The site on this target, a predicted DNA-binding protein with a PD1-like motif from Oscillospiraceae, posed a problem of mixed chemistry. Helical leucines lay among polar side chains of both charges, beside a strand bearing a lysine. The binder, an antibody Fv, had to cover nonpolar surface without stranding the polar groups around it. All structures and binding effects here came from computation, not measurement.

Target sequence: MPAIMNHKIGRLLAIRLGPGEDLLRGILESCQKYDFQNAALLSGIGSLKEVRIFNECLMSTTGEEIVYGYDQEPRAWGGRQGVMELCSVKGTVYTSPNGKSTHDLHVAFSNSAGTVLGGRLAEGSLVNLTAEIVIGELL

Starting design: VH: QVQLQQSGAELVKPGASVKISCKASGYTSEFVFYNWVKQRPGKGLEWIGQINLLNDKTNYNGKFKGKATLTADKSSSTAYMQFSSLTSEDSAVYFCARSISYLESGMDYWGQGTTLTVSS VL: DIQMTQTTSSLSASLGDRVSISCRASQDVKRYLNWYQQKPDGTVKLLIHYASKLQSGVPSRFSGSGFGTDYSLTITNLEQEDIATYFCQQDDDSPLTFGAGTKLEIK

The predicted pose of the binder on its target:
């Protein structure tokens, strides 16, 4: 049987992250700044020059980040100069009773060859030109 | 990059109150907790509590609730811990330490410590 | 409260050695486990967060491992500057709690 939580959407927050900004940090800091205790990402697109993810299905070792475009050859398989399309960032951000923020955000991104990959978003994923994200407050 | 500077050593009598400060400098952020940690001579570390610099919300270790009061001044990036009704059991070194309020990153910067001596 | 146990209170080793320091939690802390170094002058520094993630600026001879209730800090190629007391700390539940510390001495 599914666990069901019935929410209403409160405020919407549209943010734009610029070159070199950290995708994860930008999302989480925006939630804190506007006091979004619980939030869902409704839309997230842009371009990234470095992507850090966790994806246990692609790795034999648990807990290790996968890095695309970071100081590697830009074309290792991540496209020219490490630039990738952010096709989606989705998930939730929750604040515990003791004020600790937790999150579960996943990305899908593509390279110049049209390969799409994804995983759980890690700190250190860097915006190339822009990332535009819409965040909904869960009440 | 970030430095935490604590106020100087205190020598006080039992029953007194004291207020210890912790000022952040360098590449500071408002998205942090300031944590306070007690260390008695030759003993381990004891977490007193934390304050969220952005919104002033506090979370206390129950052992210190009513004993310690945490405040902060966002404009100066300074955290304060006030003790009341001091006893000899409160003689210790007290550290402030920051942690990022939205990540599981540990206490990544620590102050130098403030020695508090409660003596009759 | 989650109890953090470091059963070894002090440890003596030679320069260049490899040592491991153990930390046990009274319940699963879901890898929310940090390691700190306190130098003899009293200064404290974060070494490892989330069980195994090395803090920026910390030498790669430090590493952390573990899951559930059992965690360890490993130091390879011991250097004189590694003389310190090492504390584990859980960040899973309030109150945050520390182990009693393991003092490392170089003989």
């Amino acid at each position: 049987m599914p666990a069901i939580m019935n929410h209403k959407i409160g405020r919407l927050l549209a943010i734009r992250l610029g070159p070199g900004e950290d995708l994860l940090r930008g999302i989480l800091e925006s939630c804190q700044k506007y006091d979004f205790q619980n939030a869902a990402l409704l839309s997230g697109i842009g371009s990234l020059k470095e992507v850090r993810i966790f994806n246990e299905c692609l790795m034999s070792t648990t807990g290790e980040e996968i890095v695309y475009g970071y100081d590697q050859e830009p074309r290792a398989w991540g496209g020219r100069q490490g630039v990738m399309e952010l096709c989606s960032v989705k998930g939730t951000v929750y604040t515990s009773p003791n004020g600790k923020s937790t999150h579960d955000l996943h990305v899908a991104f593509s390279n110049s060859a049209g390969t799409v990959l994804g995983g759980r978003l890690a700190e250190g994923s860097l915006v190339n030109l822009t990332a535009e994200i819409v965040i909904g407050e869960l009440l | 990059q970030v430095q935490l500077q604590q106020s100087g050593a205190e020598l006080v009598k039992p029953g007194a109150s004291v207020k210890i400060s912790c000022k952040a400098s360098g590449y500071t952020s408002e998205f942090v907790f300031y944590n306070w940690v007690k260390q008695r001579p030759g003993k381990g570390l004891e977490w007193i509590g934390q304050i969220n610099l952005l919104n002033d919300k506090t979370n206390y270790n129950g052992k210190f609730k009513g004993k310690a009061t945490l405040t902060a001044d966002k404009s100066s990036s300074t955290a304060y811990m006030q003790f009341s009704s001091l006893t000899s059991e409160d003689s210790a070194v007290y550290f402030c330490a920051r942690s990022i309020s939205y990540l599981e990153s540990g206490m990544d910067y620590w102050g130098q410590g403030t020695t508090l001596t409660v003596s009759s | 409260d989650i109890q953090m146990t470091q059963t070894t209170s002090s440890l003596s080793a030679s320069l260049g050695d490899r040592v491991s320091i153990s930390c046990r939690a009274s319940q699963d802390v879901k890898r929310y486990l940090n390691w700190y170094q306190q130098k003899p002058d009293g200064t404290v520094k974060l070494l490892i967060h989330y069980a195994s993630k090395l803090q920026s600026g910390v030498p790669s001879r430090f590493s952390g491992s573990g899951f559930g209730t059992d965690y360890s800090l490993t130091i390879t190629n011991l250097e004189q500057e590694d003389i310190a007391t090492y504390f584990c700390q859980q960040d899973d539940d309030s109150p945050l709690t520390f182990g009693a510390g393991t003092k490392l001495e170089i003989k």

Numbering is sequential along each chain. Binder residues are marked HC (heavy chain) or LC (light chain), and unmarked residues are the target's. The starting design served as the first lead.

## Variant 1: HC Y102->F + HC E104->D

In CDR-H3, HC Y102 hydrogen-bonded to R25 and E29 and lay against L28 and Q32, while HC E104 rested on K100. These replacements rendered the binder far less sticky in the prediction. No reliable pose emerged. Removing the hydroxyl or shortening the acid may have been responsible, but the two were not separated.

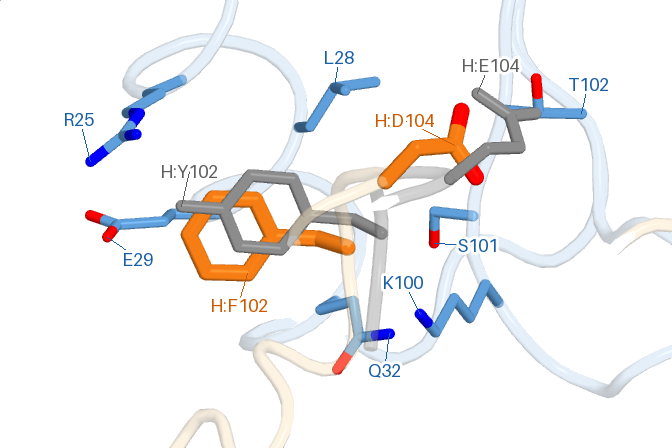
HC Y102->F + HC E104->D near R25, E29 and K100, with old side chains gray, new ones orange and target residues blue. Here and below, any dashes link polar atoms that lie close in one sampled model; the text goes by what most predictions agree on, which may be fewer bonds.

## Variant 2: HC S101->A + HC E104->F

HC S101 hydrogen-bonded to Q32 through both side chain and backbone, and HC E104 again started against K100. In silico, affinity declined sharply relative to the current lead. The complex could not be placed with confidence. Losing the serine hydroxyl and the acid beside the lysine were both plausible causes.

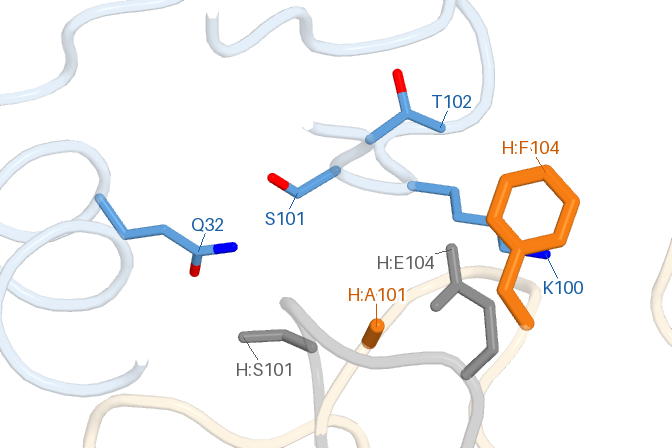
HC S101->A + HC E104->F laid onto the earlier design's pose, near Q32 and K100.

## Variant 3: HC I100->E

HC I100, also in CDR-H3, only grazed R25. The short version: likely better binding. The glutamate formed a salt bridge with R25, which probably outweighed its proximity to the like-charged E123. New hydrogen bonds also reached the target's N98, K100 and S101. This became the current lead.

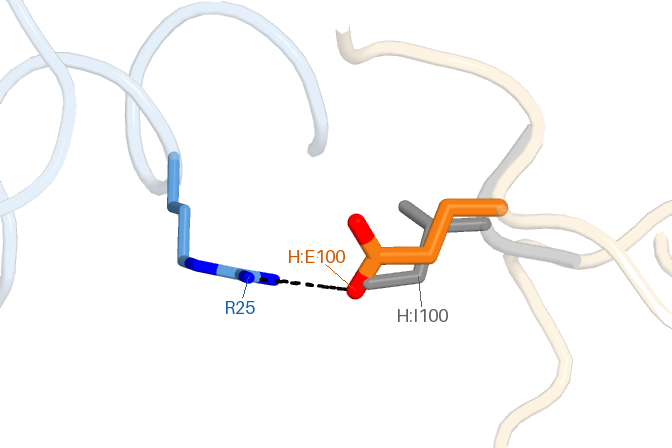
HC I100->E beside R25.

## Variant 4: HC Y102->Q + LC Y32->D

HC Y102 lay along R25, L28 and E29, hydrogen-bonding to the last. LC Y32, in CDR-L1, had no steady contact. Swapped into the current lead, the pair boosted predicted binding, and both were kept. The glutamine touched L28 and the target's S101 and hydrogen-bonded to Q32, while HC E100 no longer sat close to E123. LC D32 made no lasting contact at this stage. Eased repulsion may have helped, though neither replacement could be credited alone.

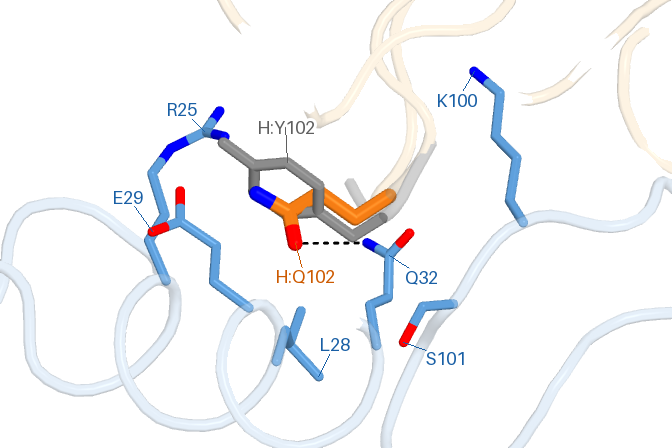
HC Y102->Q among R25, L28, E29 and Q32.

## Variant 5: HC L103->G + LC S94->Y

HC L103 nestled against L24, L28 and E123, with backbone hydrogen bonds to the target's K100 and S101. LC S94, in CDR-L3, brushed P97 and N98. Edited this way, the binder was expected to bind much less strongly. The tyrosine gained contact with N98 and G99, but the glycine scarcely reached the target. Uncovering the leucine patch was the likeliest cost.

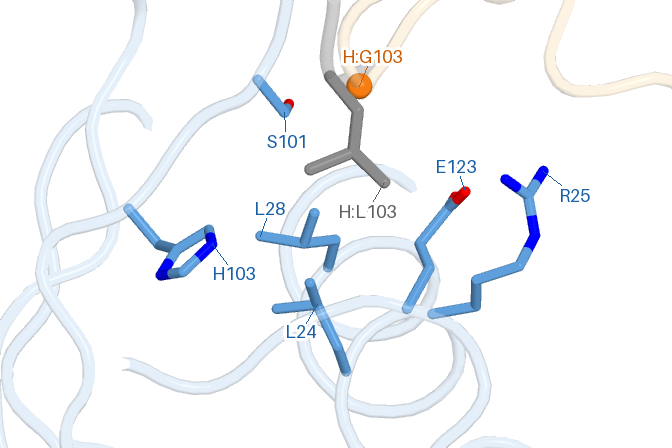
HC L103->G near L24, L28 and E123.

## Variant 6: HC Q102->L + LC R31->N

HC Q102 touched L28 and the target's S101 and hydrogen-bonded to Q32. LC R31, in CDR-L1, bonded to the backbone of T62. The replacements made the modelled binder stickier, giving a new lead. The leucine lay against L28, E29 and Q32, while the asparagine had no steady partner. HC S101 regained a backbone bond to Q32, and HC E104 formed a salt bridge with K100, although some other hydrogen bonds to the strand disappeared. Nonpolar packing on the helix may have helped, as may removing a positive charge from the LC loop.

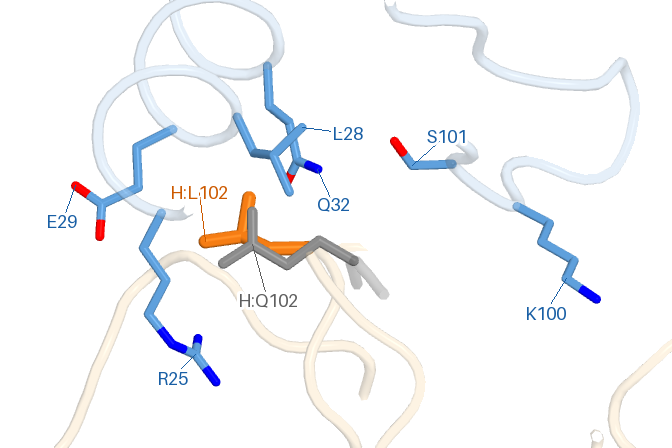
HC Q102->L beside L28, E29 and Q32.

## Variant 7: HC F33->Y + HC L102->M

HC F33, in CDR-H1, just reached G99, and HC L102 covered L28, E29 and Q32. Computed affinity fell far below the current lead's. The tyrosine hydrogen-bonded to the G99 backbone, but the methionine lay against L28 and E123, and HC L103 lost its contacts with R25, L28 and E123. Either replacement could have displaced that leucine, whose packing probably mattered more than the added bond.

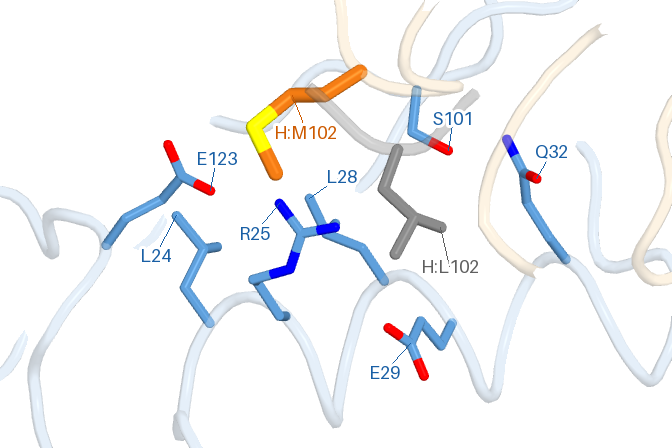
HC L102->M near L28, E29, Q32 and E123.

## Variant 8: HC Y34->F + HC L102->V

HC Y34, in CDR-H1, had no stable target contact, while HC L102 sat on the helix. In short, binding was likely unchanged, and the lead stayed. The phenylalanine likewise found no partner. Valine still reached L28, E29 and Q32, suggesting that a smaller branched side chain sufficed.

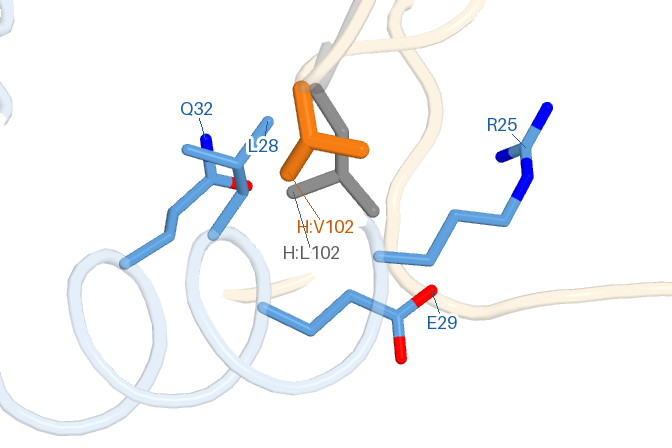
HC L102->V beside L28, E29 and Q32.

## Variant 9: HC S101->K + HC L103->M

HC S101 held Q32 by two kinds of hydrogen bond, and HC L103 rested on R25, L28 and E123. Introduced into the current lead, the pair severely impaired predicted binding. No trustworthy pose remained to explain why. A long cation may have fitted poorly in the serine's place, but methionine could also have disturbed the packing.

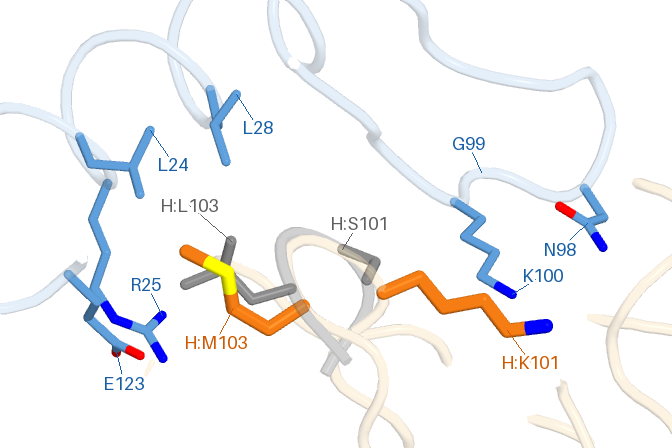
HC S101->K + HC L103->M near L24, R25, L28, K100 and E123.

## Variant 10: HC K57->R + HC L103->G

HC K57, in CDR-H2, formed a salt bridge with D35, and HC L103 covered R25, L28 and E123. With these replacements, the binder was predicted to bind less strongly. Arginine kept the bridge and also touched Q37. Glycine again gave up the leucine's packing, and HC E104 lost its bridge to K100. Two setbacks with different partners pointed toward the glycine.

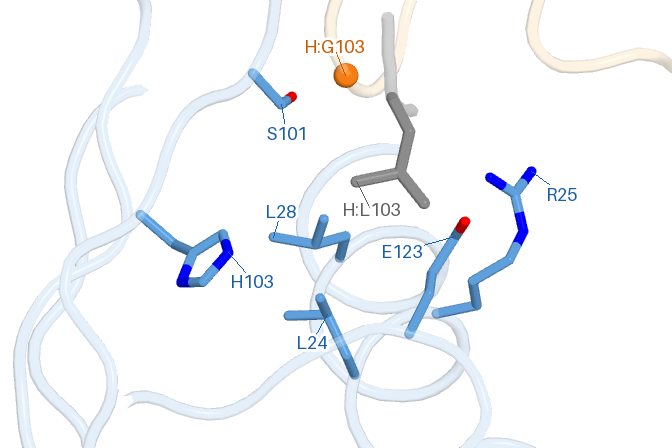
HC L103->G near R25, L28 and E123.

## Variant 11: HC L102->V

HC L102 lay across L28, E29 and Q32. Replacing it alone left the modelled binder about as sticky as the current lead, which was retained. Valine kept L28 and E29 but not Q32, so that last contact appeared dispensable at this position.

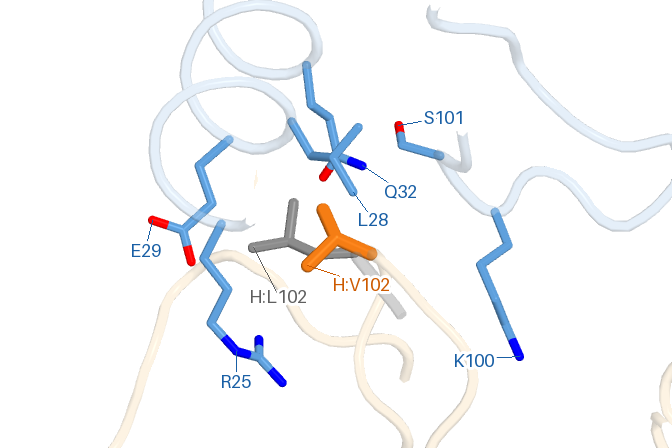
HC L102->V near L28, E29 and Q32.

## Variant 12: HC Y34->F

HC Y34 had no regular partner on the target. In silico, this variant's affinity was on par with the current lead's, and it was not adopted. Phenylalanine made no steady contact either, consistent with a hydroxyl that contributed little to the interface.

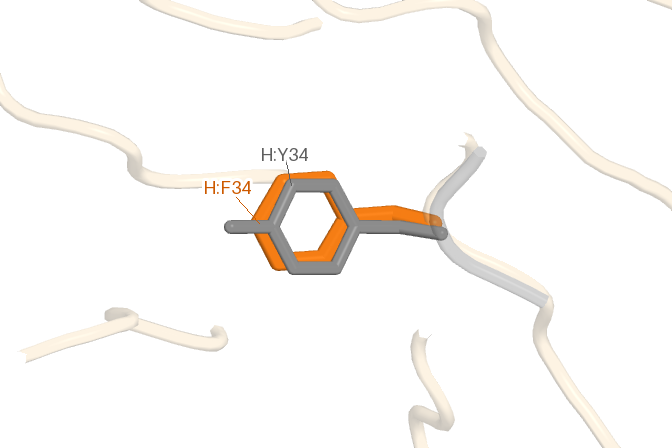
HC Y34->F, with no target residue close enough to be drawn.

## Variant 13: HC E104->I

HC E104 formed a salt bridge with K100. The verdict was likely worse binding. Isoleucine still touched the lysine but could not pair with its charge, and HC L103 lost contact with R25. This single replacement suggested that packing alone was a poor substitute for the acid.

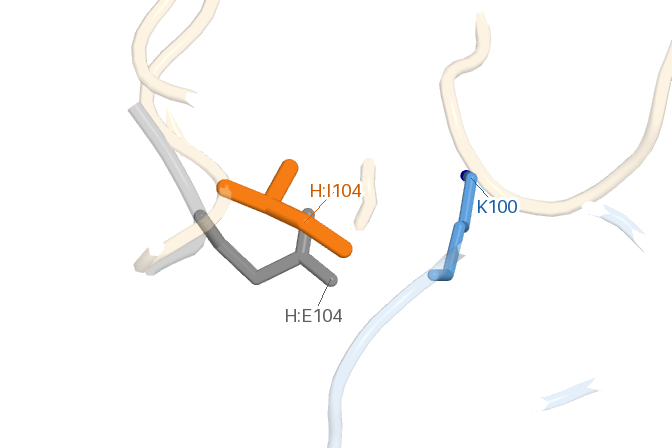
HC E104->I beside K100.

## Variant 14: HC L102->V + LC D32->Y

HC L102 sat on the helix, and LC D32 by now formed a salt bridge with K100. Placed in the current lead, the pair did not appreciably alter predicted binding and was not kept. Valine touched L28, E29 and the target's S101, while the restored tyrosine had no steady contact. Other acids near K100, or new hydrogen bonds to the target's N98 and S101, may have offset the lost bridge.

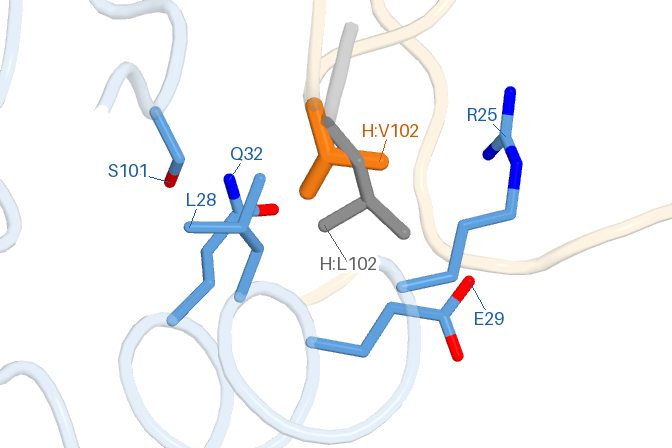
HC L102->V near L28, E29 and the target's S101.

## Variant 15: HC N59->H + LC D92->E

HC N59, in CDR-H2, hydrogen-bonded to the N98 backbone, and LC D92, in CDR-L3, bridged to K100. So edited, the binder was expected to bind about as strongly, leaving the lead in place. Histidine preserved the bond and added packing on N98. The longer acid lost its bridge, again suggesting that K100 could spare one LC partner.

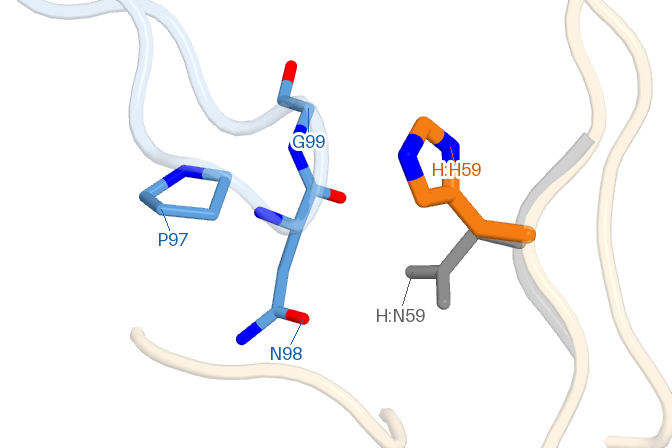
HC N59->H near P97, N98 and G99.

## Variant 16: HC F31->L + HC K57->H

HC F31, in CDR-H1, lay against E29 and Q32, while HC K57 paired with D35. The replacements left the binder far less sticky in the model. Leucine retained only E29, and the shorter, mostly neutral histidine hardly reached D35 or Q37. Reduced helix coverage and the missing salt bridge could each have contributed.

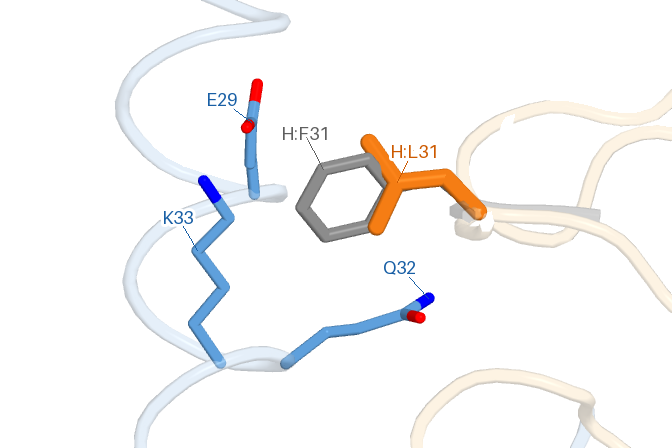
HC F31->L near E29, Q32 and K33.

## What the target wanted

The best design overall was variant 6, carrying HC I100->E + HC Y102->L + LC R31->N + LC Y32->D relative to the start. Its predicted binding was far better than the starting design's, and its interface was modelled with confidence.

Final design: VH: QVQLQQSGAELVKPGASVKISCKASGYTSEFVFYNWVKQRPGKGLEWIGQINLLNDKTNYNGKFKGKATLTADKSSSTAYMQFSSLTSEDSAVYFCARSESLLESGMDYWGQGTTLTVSS VL: DIQMTQTTSSLSASLGDRVSISCRASQDVKNDLNWYQQKPDGTVKLLIHYASKLQSGVPSRFSGSGFGTDYSLTITNLEQEDIATYFCQQDDDSPLTFGAGTKLEIK

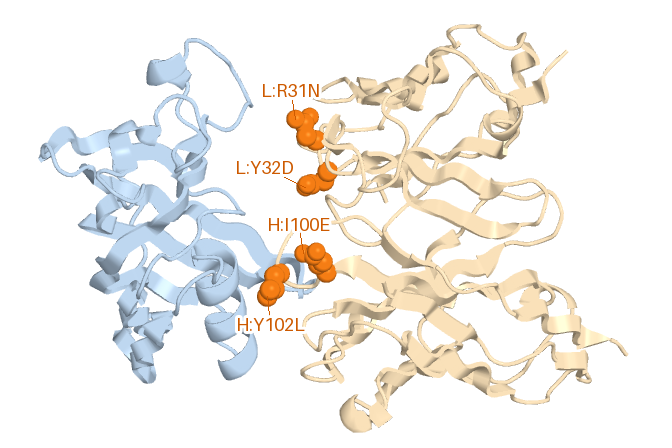
The final complex, with the target pale blue, the binder pale orange and side chains that differ from the start as orange spheres.

The predictions favored a branched nonpolar center on L28, supplied by leucine at HC 103 and leucine or valine at HC 102. Around it, they favored acids at HC 100 for R25 and HC 104 for K100, the two charge pairings supported by single replacements. LC D32 and LC D92 also bridged to K100, but either bridge could be lost in variants that performed about as well.

The favored design held Q32 with hydrogen bonds from HC S101 and HC N52 and packing from HC F31 and HC L54. A long cation at HC 57 met D35, and asparagine or histidine at HC 59 met the N98 backbone.

The predictions argued against trading the HC 104 acid for a nonpolar side chain. On evidence from paired replacements only, they also discouraged glycine at HC 103, methionine at HC 102 or HC 103, replacing HC S101, and weakening HC F31 and HC K57 together. Extra contacts at the rim did not make up for lost packing at the center.